The target was dUTP diphosphatase, an enzyme that hydrolyses dUTP. Its site comprised a helical surface of mixed hydrophobic and charged residues, together with adjoining loops.

Target sequence: MLEQLKELLEMQRELDNAILKEHGNVYDRNIAEKNKISLLVELGEMMNELPTYFKHWKFTAENNREKALVEYVDALKFELSLFNYYKETVEYMNEYDNYDKLIKSTLKLSEVLLTCIICLSESEVKLSLEWLFNIGNYLGFTWEEIYNTYKKKNAVNYERLKNGY

Starting sequence of the 90-residue minibinder: GPTAFDPAALARLRELAAILQRNPGDVISYADLIITLHRENERASRAIKALGPGTPEAAPYERTREKVAEMRRAAFEGDYDRLGEILRSI

Computed backbone of the complex, before any changes:
Amino acid sequence: MLEQLKELLEMQRELDNAILKEHGNVYDRNIAEKNKISLLVELGEMMNELPTYFKHWKFTAENNREKALVEYVDALKFELSLFNYYKETVEYMNEYDNYDKLIKSTLKLSEVLLTCIICLSESEVKLSLEWLFNIGNYLGFTWEEIYNTYKKKNAVNYERLKNGY
Amino acid sequence: GPTAFDPAALARLRELAAILQRNPGDVISYADLIITLHRENERASRAIKALGPGTPEAAPYERTREKVAEMRRAAFEGDYDRLGEILRSI
Repeated sequence: MLEQLKELLEMQRELDNAILKEHGNVYDRNIAEKNKISLLVELGEMMNELPTYFKHWKFTAENNREKALVEYVDALKFELSLFNYYKETVEYMNEYDNYDKLIKSTLKLSEVLLTCIICLSESEVKLSLEWLFNIGNYLGFTWEEIYNTYKKKNAVNYERLKNGY
Repeated sequence: GPTAFDPAALARLRELAAILQRNPGDVISYADLIITLHRENERASRAIKALGPGTPEAAPYERTREKVAEMRRAAFEGDYDRLGEILRSI
């Protein structure tokens, strides 16, 4: 897991640099703030695909796990972007060595989501990333699914950039 | 043996454990607990790196990291009674 996470961080750094160059932008505090907002939007979009967790007022509700995973990975993209901007490293993040060993929490989903969001700051971005993985584990997304979905999405984003989309 | 917690951080951890025992759904206090534990782990890790892993001088910081790991597990499980027990052992 740790080596794959390092790979994703490098892939995200390259994509971010390419996007910035194409638009003549610099990754600064204004871009970072927009990326925090974008991360929150993607977590909301993810939950919109998982109505059984919160829409108690609907007679029927069905989750779309595949779309939720895609939106989760969009949130991960912005998290990795912020992680790179704040210049954090993963070498001593023991919990990332063993995604599947993350302890199942008795916390409610709202508490897991809010903890991720509260920690989304320059000083706590390592915790925010850990809590994003706790969200994924809570929802039953495997590391392999997350990793493979990110690589597919990064490739599409890069092709769009090269083709001017 | 002894640990090397910052005394202010340890006092805060004890305060937060008591808050969460009374109100386990207080997400602000929970985040503060997780942040405080993380910062103590980072501080201990820097000291171990500077002193040399496995040396007698680093041992109190290694014990600090062990206690932080125990407390993080209790916090992830929402077991604030266990958290309090760990803190009393320090």

All structures and effects came from computation, not from experiment. Each variant was compared with the template, the best design up to that point. Residues belong to the binder unless assigned to the target.

The first variant changed Arg39 to Met and Glu77 to Ala, and predicted binding was weaker. Arg39, on helix 2, had formed a salt bridge with target Glu124, while Glu77, on helix 3, had contacted target Ile103 and Thr106. No reliable pose emerged, but uncharged methionine could not have preserved the bridge.

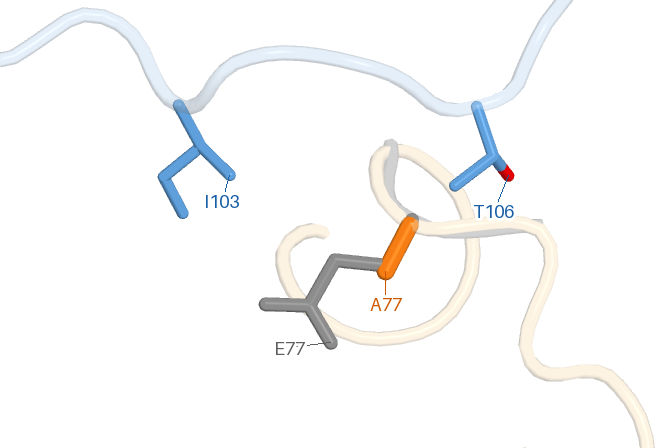
Glu77 to Ala overlaid on the template pose near target Ile103 and Thr106, with the old side chain gray, the new one orange and target residues blue. In every panel, a dashed line is a polar contact in that particular model; some don't hold up in repeat predictions, and the text doesn't count them.

Changing Ala31 to Glu and Arg39 to Tyr caused a large predicted loss. Ala31 had rested against target Ile118. The variant could not be placed reliably; a charge beside that hydrophobic residue, removal of the Arg39 salt bridge, or both may have been responsible.

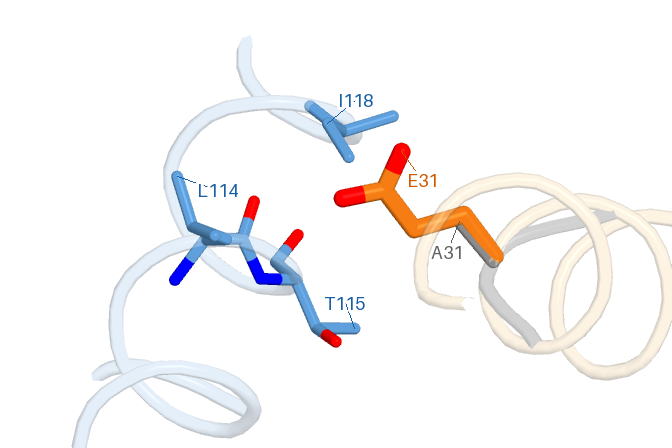
Ala31 to Glu overlaid on the template pose, with target Leu114, Thr115 and Ile118.

With Val27 to Trp, Ile34 to Gly and Arg73 to Val, computed binding went down. Val27 had touched target Leu114 and Ile118, and Ile34 target Leu127 and Trp131, whereas Arg73 had no stable partner. The new geometry was uncertain, but tryptophan could have crowded the interface, and glycine tends to destabilize helices.

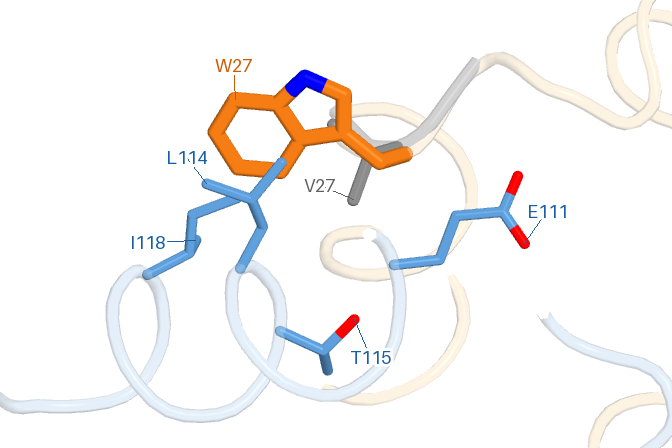
Val27 to Trp on the template pose, beside target Glu111, Leu114 and Ile118.

Val27 to Leu, Tyr30 to Gln and Arg73 to Tyr together made predicted binding much weaker. Tyr30, on helix 2, had lain against target Leu107, Thr115 and Trp131. Polar glutamine may have suited that patch poorly, although no dependable pose was obtained and the substitutions were not separated.

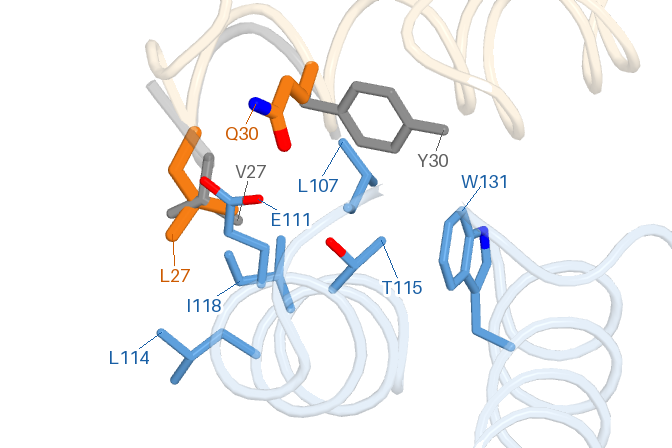
Tyr30 to Gln and Val27 to Leu, with target Leu107, Leu114, Ile118 and Trp131.

Substituting Ile34 to Thr and Arg72 to His sent computed binding sharply down. Arg72, on helix 3, had paired with target Glu130. The new contacts were unresolved, but histidine is shorter and mostly neutral, and threonine offered less hydrophobic surface to target Leu127 and Trp131.

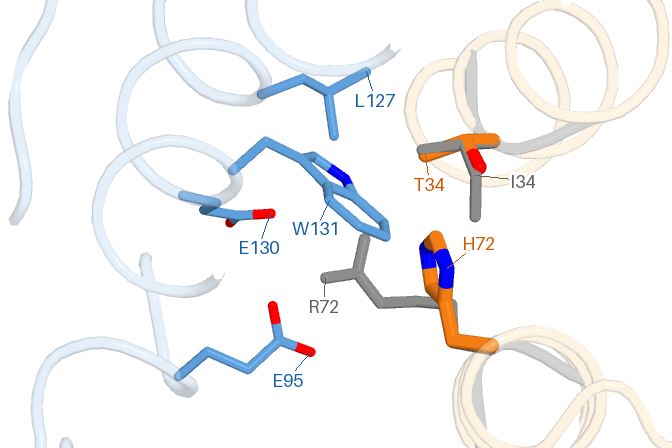
Arg72 to His and Ile34 to Thr on the template pose, near target Leu127, Glu130 and Trp131.

Arg72 to Lys with Glu77 to Ile gave a predicted loss and no trustworthy pose. Lysine kept the positive charge, so arginine's reach toward target Glu130 may have mattered, as may the contacts of Glu77 with the target loop.

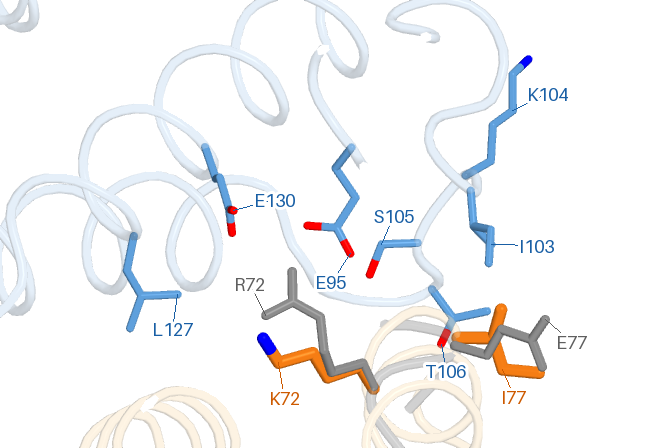
Arg72 to Lys and Glu77 to Ile on the template pose, near target Ile103, Thr106 and Glu130.

After Tyr30 to Ile and Arg73 to Glu, predicted binding was stronger. Ile30 met target Glu111 in place of the tyrosine's former partners, and Glu73, on helix 3, formed a salt bridge with target Lys101. Elsewhere, Ser45 gained a hydrogen bond to target Glu95, and His38 lost contact with target Lys126. The charge reversal plausibly helped, though it was not tested alone. This variant became the template.

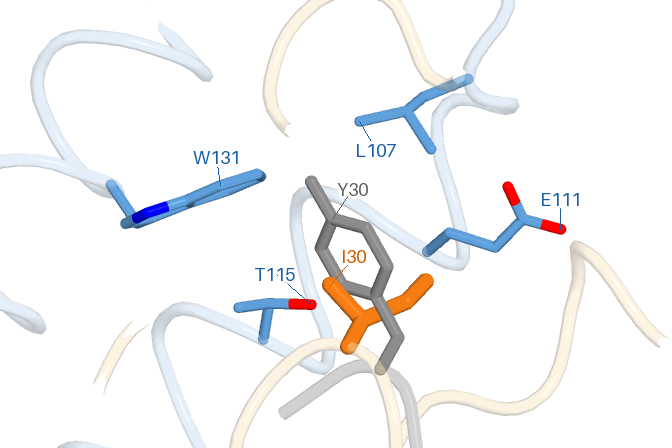
Tyr30 to Ile, with target Leu107, Glu111, Thr115 and Trp131.

Combining Ile34 to Gln, Phe76 to Gln and Glu77 to His produced a predicted gain. Gln34 stayed against target Trp131. Gln76 gave up the phenylalanine's contact with target Asn134 but retained target Trp131, reached target Ile103 and added hydrogen bonding to target Ser105 and, backbone to backbone, Thr106. His77 also hydrogen-bonded to that threonine, as Glu77 had. His38 regained target Lys126, and Glu73 shifted from target Lys101 to Ile103, while contacts with target Tyr92 and Glu95 lapsed. Better polar pairing with the loop may have outweighed these losses. All three substitutions were carried forward.

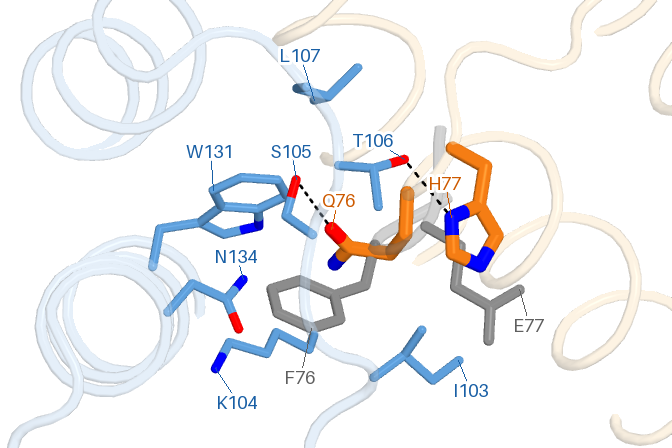
Phe76 to Gln and Glu77 to His, with target Ile103, Ser105, Thr106 and Trp131.

The next variant carried Ile28 to Glu and Ala31 to Leu, and computed binding fell steeply. Ile28 had only grazed target Ile118, against which Ala31 sat. No pose was reliable, but this result and the earlier glutamate at position 31 suggested little room there for a larger side chain.

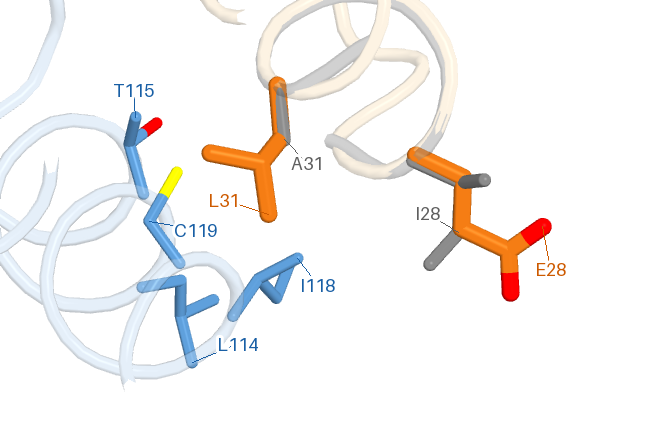
Ala31 to Leu and Ile28 to Glu on the template pose, near target Leu114, Ile118 and Cys119.

With His38 to Phe and Ala75 to Ser, computed binding went up. Phe38, on helix 2, lay against target Lys126 and Leu127 as histidine had, and position 75 still only brushed target Leu107. The unchanged contacts did not explain the gain, although a more hydrophobic ring may have better suited the leucine and the lysine's aliphatic stem. Both substitutions entered the template.

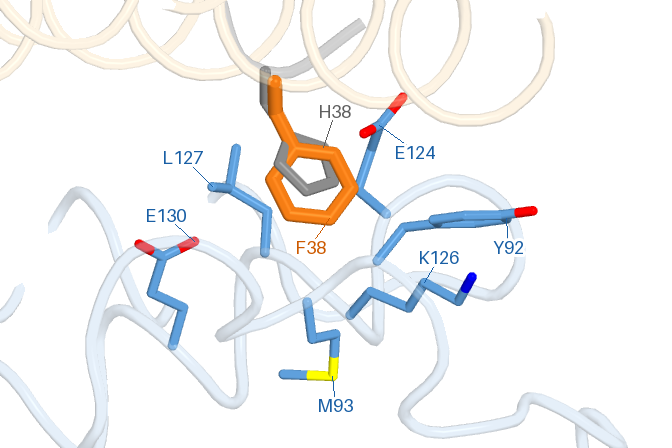
His38 to Phe, with target Tyr92, Lys126 and Leu127.

Ser45 to Gln and Glu73 to Asp weakened predicted binding. In this template Ser45 hydrogen-bonded to target Glu95, whereas Gln45 merely skimmed target Tyr92. The shorter Asp73 lost contact with target Ile103, and Asn41 no longer rested on target Tyr96. Side-chain length may therefore have mattered at either substituted position.

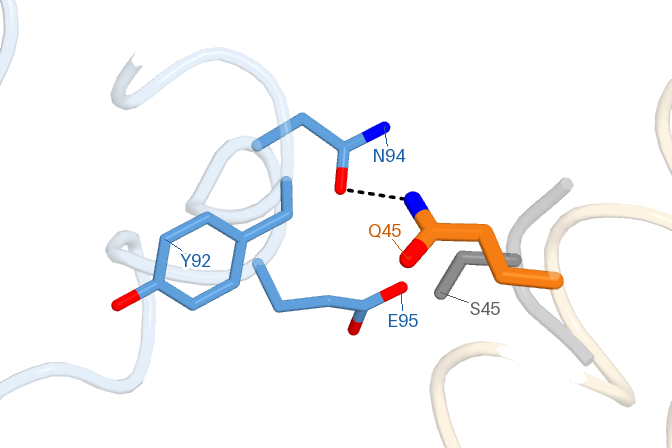
Ser45 to Gln, with target Tyr92, Asn94 and Glu95.

Val27 to Tyr with Gln34 to Trp brought a large predicted loss. Val27 had fitted against target Glu111, Leu114 and Ile118, and Gln34 against target Leu127 and Trp131. The complex could not be modelled with confidence, possibly because the bulky rings kept helix 2 from seating.

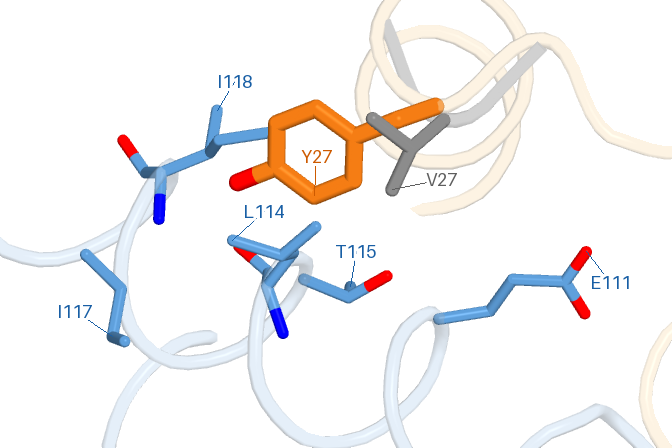
Val27 to Tyr on the template pose, beside target Glu111, Leu114 and Ile118.

For Arg39 to Gln and Glu73 to Ile, predicted binding was weaker. Gln39 replaced the salt bridge to target Glu124 with a hydrogen bond, while Ile73 maintained contact with target Ile103. The missing charge pair seemed the likelier cause, in line with the earlier Arg39 variants.

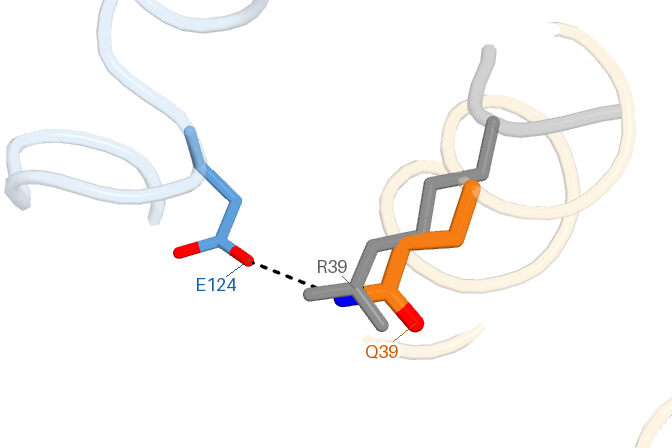
Arg39 to Gln, with target Glu124.

A variant bearing Pro24 to Lys, Phe38 to Ile and Glu73 to Arg showed much weaker predicted binding. Pro24, in a loop, had made only marginal contact with target Glu111. Without a dependable pose the cause remained open: the variant removed the ring beside target Lys126 and Leu127, reversed the charge at position 73 and may have loosened the binder loop.

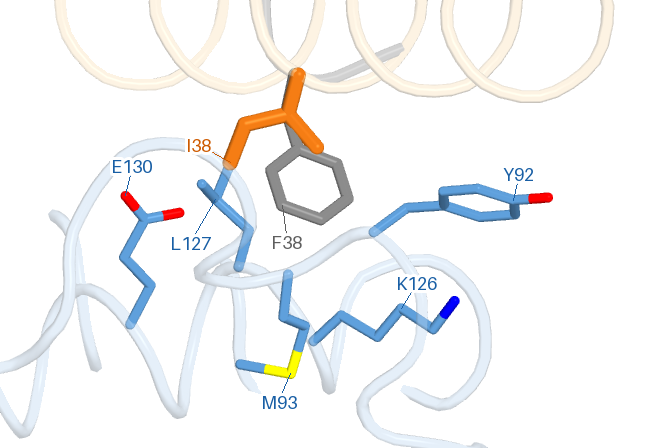
Phe38 to Ile on the template pose, near target Tyr92, Lys126 and Leu127.

With Glu42 to Met, Arg72 to His and His77 to Leu, computed binding dropped markedly. Met42 lost the salt bridge to target Lys126, and His72 reduced the bridge with target Glu130 to a hydrogen bond. Leu77 held target Thr106 through a backbone hydrogen bond, and Asn41 lost its hydrogen bond to target Tyr96. The lost charge pairs probably contributed.

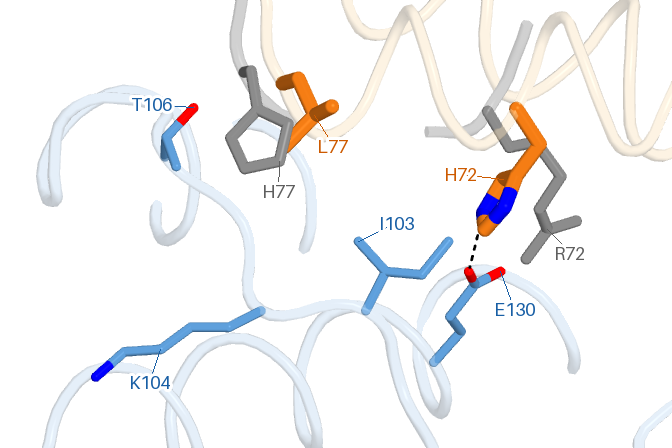
His77 to Leu and Arg72 to His, with target Ile103, Thr106 and Glu130.

The best design overall combined Tyr30 to Ile, Ile34 to Gln, His38 to Phe, Arg73 to Glu, Ala75 to Ser, Phe76 to Gln and Glu77 to His. Its predicted binding was much stronger than that of the starting design, and its interface was modelled with confidence.

Final sequence: GPTAFDPAALARLRELAAILQRNPGDVISIADLQITLFRENERASRAIKALGPGTPEAAPYERTREKVAEMREASQHGDYDRLGEILRSI

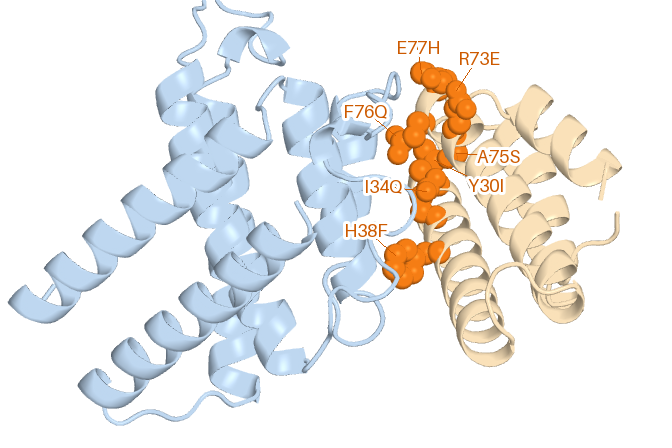
The final complex, with the target pale blue, the binder pale orange and side chains that differ from the start as orange spheres.

Because substitutions always came in groups, preferences at single positions remained inferences. On helix 2, the predictions favored compact Val27 and Ala31 against target Ile118, Ile30 beside target Glu111, and Gln34, Ile35 and aromatic Phe38 around target Leu127. They also favored complementary charges, with Arg39, Glu42 and Arg72 facing target Glu124, Lys126 and Glu130, respectively. Along the target loops they preferred polar side chains: small Ser45 at target Glu95, Glu73 reaching target Ile103, and Gln76 and His77 hydrogen-bonding to target Ser105 and Thr106. They disfavored variants that enlarged positions 27 or 31, placed glycine, threonine or tryptophan at 34, or removed the charges at 39, 42 or 72.